Changing a minibinder against an SGNH hydrolase-type esterase domain

A tryptophan projects from a helix near the start of the target, an SGNH hydrolase-type esterase domain-containing protein from unclassified Gemmatimonadota, and several side chains of a 94-residue minibinder gather around its ring. All structures here are predicted, and the changes in binding are computed from them, not measured.

Target sequence: MPDLQQRWITDTLDLKPDVMSILIGVNDFWHTLTHGYTGTVQDYEQQYTALLDDTRRALPRVQVIVLEPFVLRTGAVDARWFPEFDQRRAAAARVASHARATFVPLQSIFDQRIRTAPPAYWAADGVHPTPAGHAVIAEHWRRAAHL

Starting binder: MPGFVGISDGDLRLMFASRDPRELLKRVIRRILRAMEEDPDFASEYELLVQRGEGDVEEVPADEIADELRELAEEIEAAEDSDAVRMIWLTRRR

Structure prediction before any mutation:
């Protein structure tokens, strides 16, 4: 929900972080597949761009890290997700580029990880990371943020 | 290791860090306490997770959230090393 997401972002900008990471766009798309259409790829890209513009206006020196939305083909994730989800990943990359934010390519990172353990080990329903999936995200986030 | 804050609410996952992690954590605590004053259902809608140092992540019982946050604020003010509060994570209950 854009209004809820905007409210949380606005409220957190007053915390004045030096580094802010965001991962967004998977659950809204999943909801569209199950309960009807809520927005286009263009809508997602425009809303995300505006969110980062607002962030930069409020915190001109903040390091922004865009964590790529990703899914793994297991559980709830099947052929219906594609190709539109790939288009939404590309949109997130364009948003990061326009904002000059660091982009963490989680989809390719997890595509490599599923060579060592099944998709469900990293995200049981294909969408929500397990503790092991969260550890991978945190590792790459800390690396990108130089923490 | 600098402390950080995570917020998960539906589709949104945020992580924050600061060169002054103690001040960031204190600001987050004040904001959560304010939210609890404004919304009496807050503790039934959100769970609070806390990690001290390299210890385990622990869920704070809903009826203890406000007292725990006040305690954490005091601990952060007094802390001198990396064993202070390392993470506060706020996430919507499923």
């Amino acid at each position: 929900m854009p209004d809820l997401q905007q409210r949380w972002i606005t409220d957190t900008l007053d915390l004045k972080p030096d580094v802010m990471s965001i991962l967004i766009g998977v659950n809204d798309f999943w909801h569209t597949l199950t309960h009807g259409y809520t927005g286009t790829v263009q809508d997602y890209e425009q809303q995300y761009t505006a969110l980062l513009d607002d962030t930069r206006r409020a915190l001109p020196r903040v390091q922004v890290i865009v964590l790529e939305p990703f899914v793994l083909r297991t559980g709830a994730v099947d052929a219906r997700w594609f190709p539109e989800f790939d288009q939404r990943r590309a949109a997130a990359a364009r948003v990061a580029s326009h904002a000059r934010a660091t982009f963490v390519p989680l989809q390719s990172i997890f595509d490599q990880r599923i060579r060592t353990a099944p998709p469900a080990y990293w995200a049981a329903d294909g969408v929500h990371p397990t503790p092991a999936g969260h550890a991978v995200i945190a590792e790459h986030w800390r690396r990108a943020a130089h923490l | 290791m600098p402390g950080f804050v995570g917020i998960s609410d539906g589709d949104l996952r945020l992580m924050f860090a600061s060169r002054d992690p103690r001040e960031l954590l204190k600001r987050v605590i004040r904001r959560i306490l304010r939210a609890m004053e404004e919304d009496p259902d807050f503790a039934s809608e959100y769970e609070l997770l806390v990690q001290r140092g390299e210890g385990d992540v622990e869920e704070v019982p809903a009826d203890e959230i406000a007292d725990e946050l006040r305690e954490l604020a005091e601990e952060i003010e007094a802390a001198e090393d990396s064993d202070a509060v390392r993470m506060i994570w706020l996430t919507r209950r499923r």

That tryptophan, target W8, meets binder I7, D9, Y46 and L90. The binder's second strand pairs with the target strand spanning D18 to L23, while binder D11 hydrogen bonds to the backbone of target G25, V26 and N27. Each mutant is made from the parent sequence, meaning the best design so far.

The first mutant combines R13->S, A17->H, L90->Q and R92->L. Binder R13 and A17 pair with the target strand, with A17 also against target W141; L90 rests on target W8, and R92 grazes target L4. Predicted binding is about the same, so the parent sequence stays. The pairing survives, as backbone bonds often do, but H17 packs against target V19 instead of W141, and positions 90 and 92 lose steady contact.

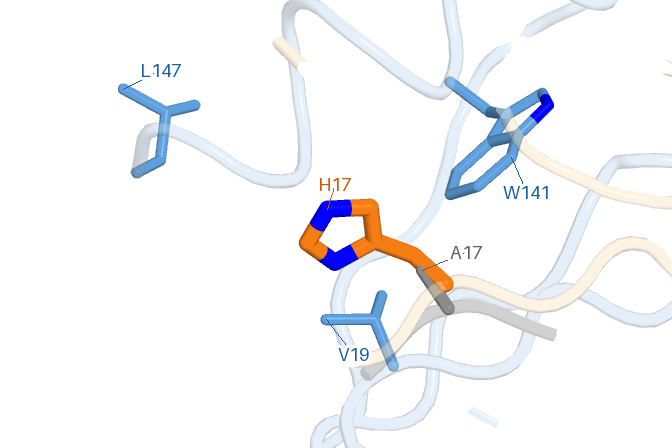
A17->H beside target V19, W141 and L147, with the old side chain gray, the new one orange and target residues blue. The close-ups each come from a single predicted structure, whose polar contacts are dashed; the text goes by what most predictions agree on, which may be fewer bonds.

R94->H alters the binder's last residue, which brushes target H128. The mutant ranks about level and is not kept. The histidine settles against H128, but a contact from a presumably mobile chain end may count for little.

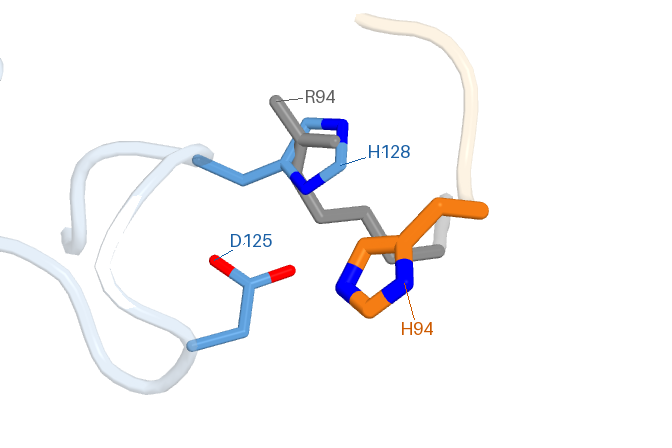
R94->H near target D125 and H128, with the old binder laid onto the new pose.

Next come D11->S, R13->E, L14->F and A17->I. Binder D11 grips the backbone around target G25, L14 lies against target I9 and I22, and R13 and A17 pair with the target strand. The modelled interaction is essentially unchanged, and the parent sequence stands. Positions 11, 14 and 17 retain only glancing contacts. Perhaps new packing compensates, since E13 meets target L23 and binder W89 meets target I137.

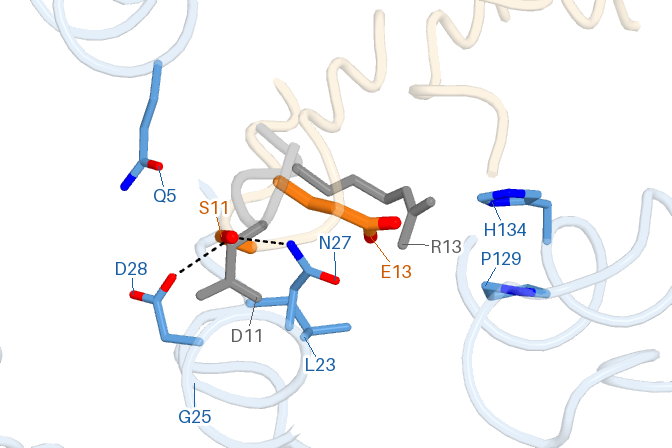
D11->S and R13->E with target L23, G25, N27 and D28.

In I7->V, D20->N, L24->R and L90->M, the old I7 and L90 flank target W8, while D20 and L24 skim target D18 and L15, respectively. Predicted binding is weaker. The mutant cannot be placed reliably on the target, so disturbed packing around the tryptophan is only a guess.

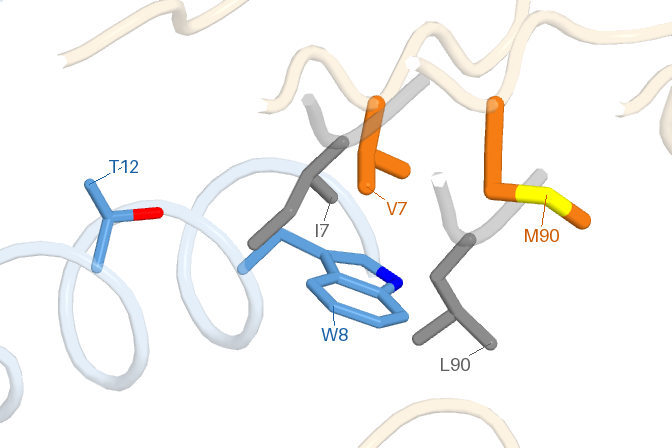
I7->V and L90->M beside target W8 and T12.

R19->V and R27->H replace a loop arginine that forms a salt bridge with target D18 and a helix arginine that lies on target L15 and bonds to its backbone. The pair is predicted to diminish binding. Again no dependable pose emerges, though shorter, largely uncharged side chains may fail to replace those contacts.

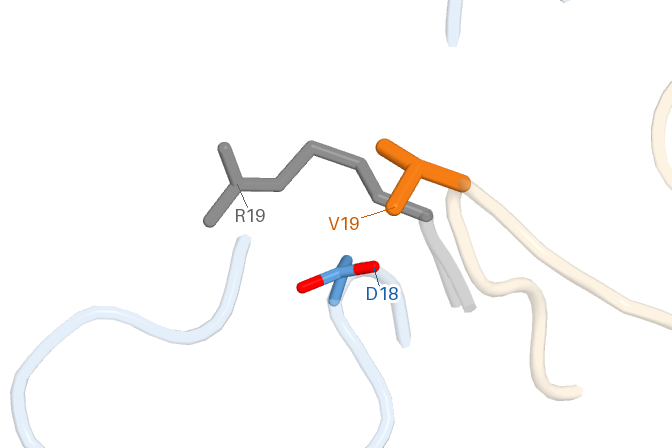
R19->V next to target D18.

R13->S now comes alone, at a second-strand position whose backbone pairs with target L23. Predicted binding is much stronger, and this becomes the parent sequence. Serine keeps the pairing. Elsewhere, binder L14 gains target W8, D11 bonds to the backbone of target D28 and P2 reaches target L147, while some contacts with target L15 and M20 go. Shedding the long arginine may let the binder reseat, but the contacts at position 13 do not explain the gain, and the same change brought no net benefit in the first mutant.

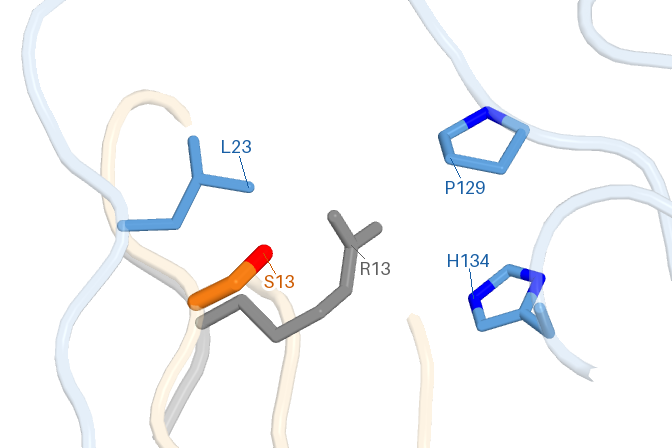
R13->S with target L23, P129 and H134.

F4->I, F16->M, R19->K and R27->K follow. Binder F4 sits against target A138, W141 and R142, F16 against target T12, L15 and P17, and the arginines against target D18 and L15. The set is expected to enhance affinity and is carried forward. Each replacement keeps those partners, and binder D11 and M15 add backbone hydrogen bonds to target G25 and S21. Slimmer side chains may let the strands close up, though no single change can be credited.

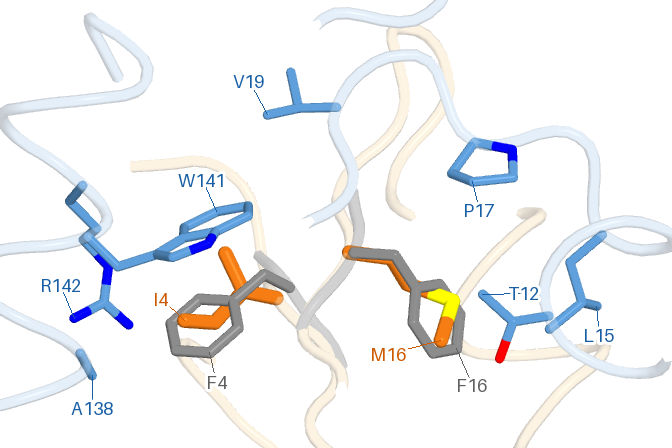
F16->M and F4->I among target T12, L15, P17, A138, W141 and R142.

On the binder's first helix, R31->Y replaces an arginine that bonds to the backbone of target D11 and leans on target L15. The modelled interaction gets weaker. Tyrosine still bonds to target D11 and reaches W8, but leaves L15. A flexible cation probably suits this acidic stretch better.

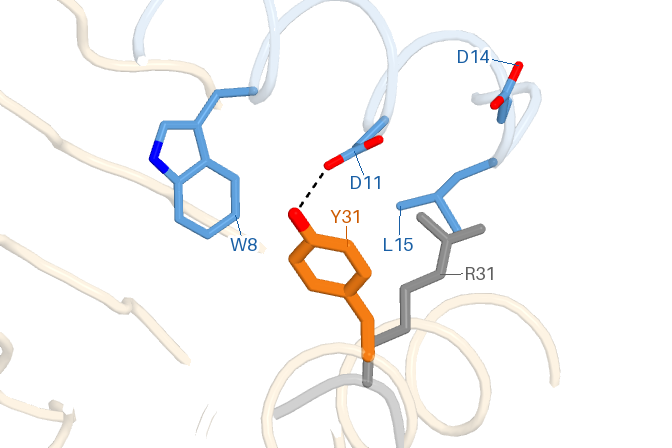
R31->Y facing target W8, D11, D14 and L15.

L14->Y and A17->M enlarge two second-strand residues, the first nestled among target W8, I9, T12 and I22, the second against target W141. This mutant ranks far worse. Tyrosine bonds to target T12 and trades I9 for M20, methionine extends to target L147, and binder D11 loses its backbone pairing with target G25. The added bulk, or a hydroxyl in a greasy pocket, may displace the strand.

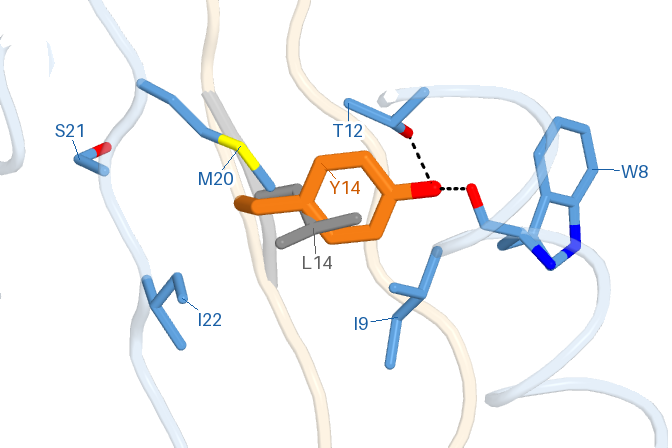
L14->Y among target W8, I9, T12, M20 and I22.

I7->L and S13->Y involve a contact with target W8 and the pairing with target L23. Together they are expected to reduce affinity. Leucine keeps W8, and tyrosine spreads over target L23, L67, H134 and I137, bonding to H134. However, binder D11 loses its backbone pairing with target G25 and binder L12 leaves target I24, suggesting that the ring fits at its neighbours' expense.

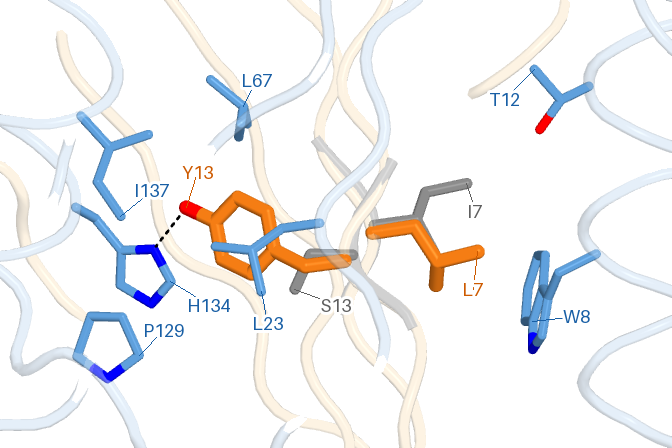
S13->Y and I7->L with target W8, L23, L67, H134 and I137.

Another mutant carries M1->R, S13->A, M16->F and V57->A. Binder M1 touches target R142 and L147, S13 and M16 lie in the paired strand, and V57 covers target P131 and A135. Predicted binding is much weaker. Positions 13 and 16 keep their partners, but R1 has no stable contact and A57 hardly reaches P131. Lost hydrophobic packing at these outlying positions is a plausible cause.

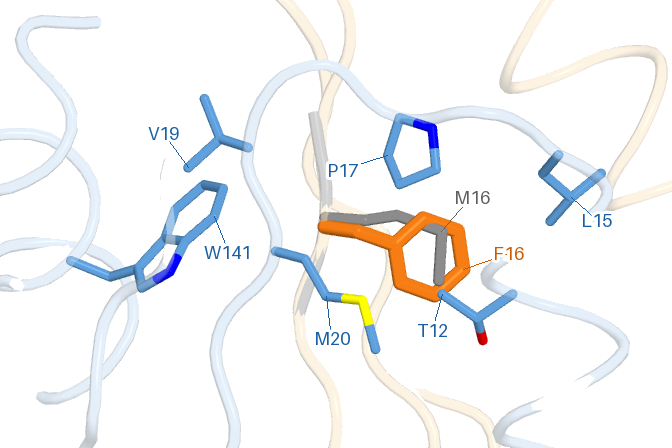
M16->F beside target T12, L15 and P17.

M87->Q, on the binder's fourth strand, replaces a methionine in light contact with target A138 and R142. It ranks worse. Glutamine only skims that helix, and binder M15 loses a hydrogen bond to target S21. A polar amide without a bonding partner may be poorly accommodated here.

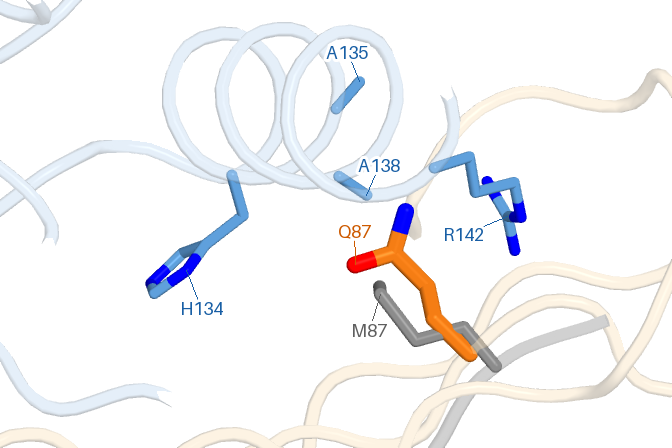
M87->Q near target H134, A135, A138 and R142.

S8->Y and G10->Y put rings where binder S8 grazes target H134 and the G10 backbone bonds to target N27. The modelled interaction gets far weaker. Y8 lies against target P129 and H134, and Y10 keeps its bond, but target W8 loses its hydrogen bond from binder D9 and its packing with Y46. The turn may need glycine's flexibility, or simply less bulk.

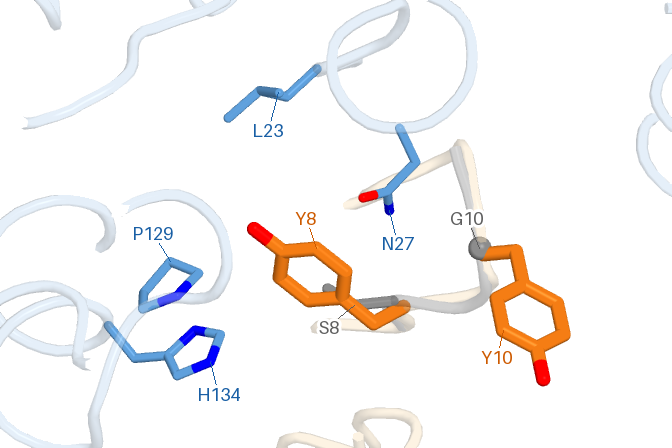
G10->Y and S8->Y with target L23, N27, P129 and H134.

Y46->F and R86->K alter a third-strand contact with target W8 and a fourth-strand contact with the like-charged target R142. Expected affinity hardly moves, and neither is kept. Both contacts persist, so the tyrosine hydroxyl looks dispensable.

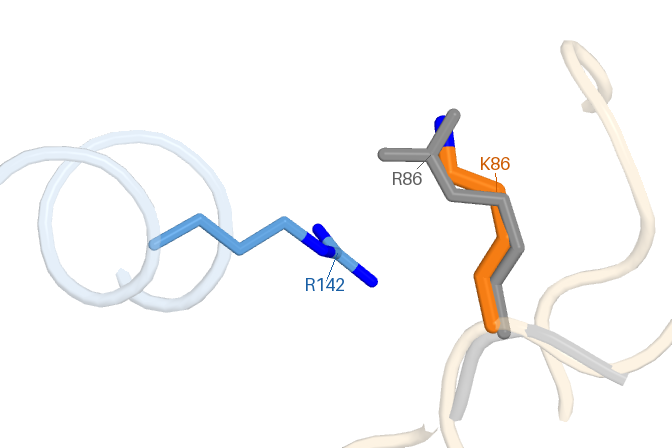
R86->K beside target R142.

D9->E and R86->E lengthen an acid that touches target L4 and bonds to target W8, and reverse the charge beside target R142. The ranking is much the same, leaving the parent sequence in place. E9 keeps its contacts, while E86 loses the backbone bond to R142, which may cancel any relief from repulsion.

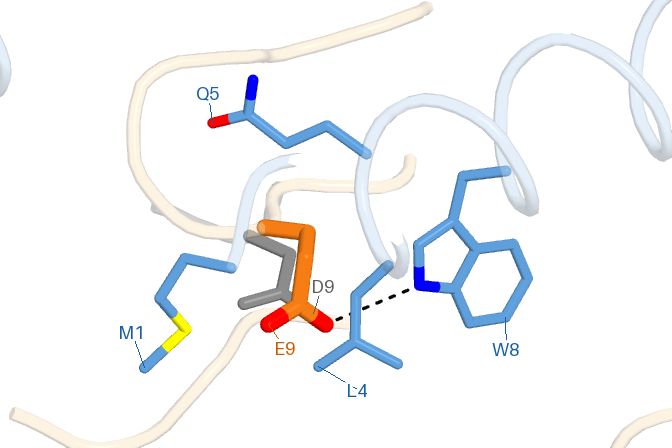
D9->E near target L4, Q5 and W8.

L49->F enlarges a third-strand residue resting on target H134. Predicted binding holds steady, and the change is dropped. The ring also reaches target P131, but binder M1 leaves target L147, possibly an even trade.

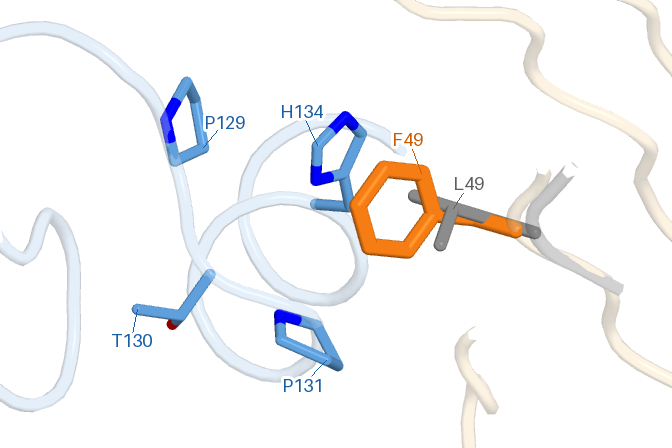
L49->F beside target P131 and H134.

P2->G and W89->H replace a proline that just reaches target L147 and a fourth-strand tryptophan lying on target H134 and I137. The pair is predicted to boost binding and joins the parent sequence. G2 makes no lasting contact, H89 keeps H134, and binder M15 picks up I137. The smaller ring may make room for that methionine, although the glycine could also contribute.

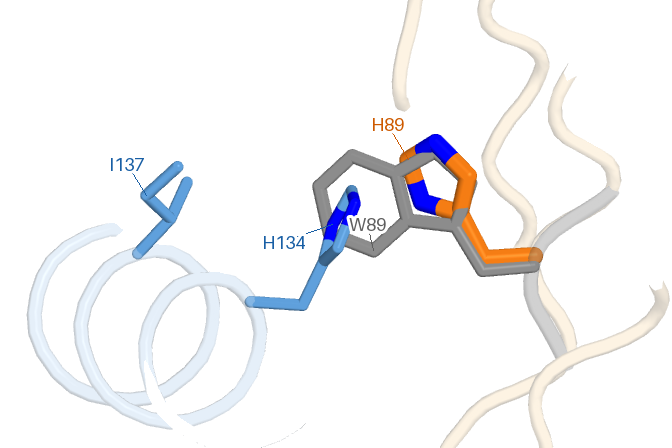
W89->H against target H134 and I137.

D11->L, A17->M, V57->L and L90->Y come together. Binder D11 bonds to the target backbone from G25 to D28, A17 touches target W141, V57 covers target P131 and A135, and L90 meets target W8. The changes are expected to reduce affinity sharply. L11 gives up the whole network for target Q5, L57 shifts to target H134, M17 adds target L147, and Y90 stays on W8. The lost bonds are an obvious suspect, but an earlier mutant tolerated D11->S, and A17->M appeared in another large loss.

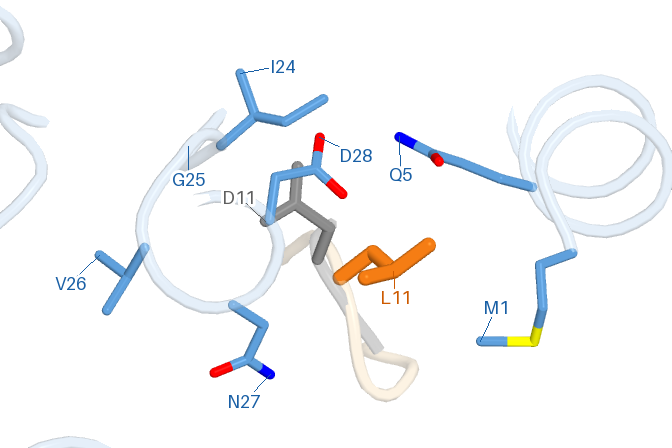
D11->L with target Q5, G25, V26, N27 and D28.

The best design carries P2->G, F4->I, R13->S, F16->M, R19->K, R27->K and W89->H. It ranks far better than the start, and its interface is predicted with confidence.

Final binder: MGGIVGISDGDLSLMMASKDPRELLKKVIRRILRAMEEDPDFASEYELLVQRGEGDVEEVPADEIADELRELAEEIEAAEDSDAVRMIHLTRRR

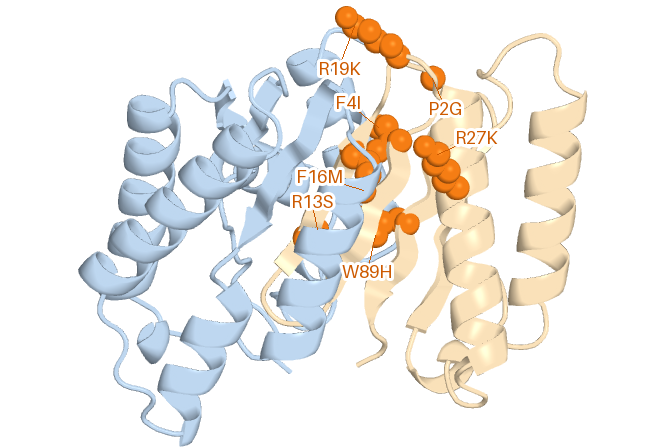
The final complex, with the target pale blue, the binder pale orange and side chains that differ from the start as orange spheres.

For this target, the predictions favor a binder strand paired through positions 13, 15 and 17, with serine at 13, the only change to improve the ranking alone, methionine at 15 and a small residue at 17. They favor hydrophobic side chains at binder 7, 14, 46 and 90 around target W8, and moderate bulk at 4, 16 and 89. Binder D11 supplies a hydrogen-bond network, long basic side chains at 19, 27 and 31 suit the target's acidic stretch from D11 to D18, and nonpolar residues seem preferable at binder 1, 57 and 87. The predictions disfavor tyrosine at binder 31 and glutamine at 87 and, on evidence from combined changes, tyrosines at 8, 10, 13 and 14, leucine at 11 and methionine at 17, even where these add contacts.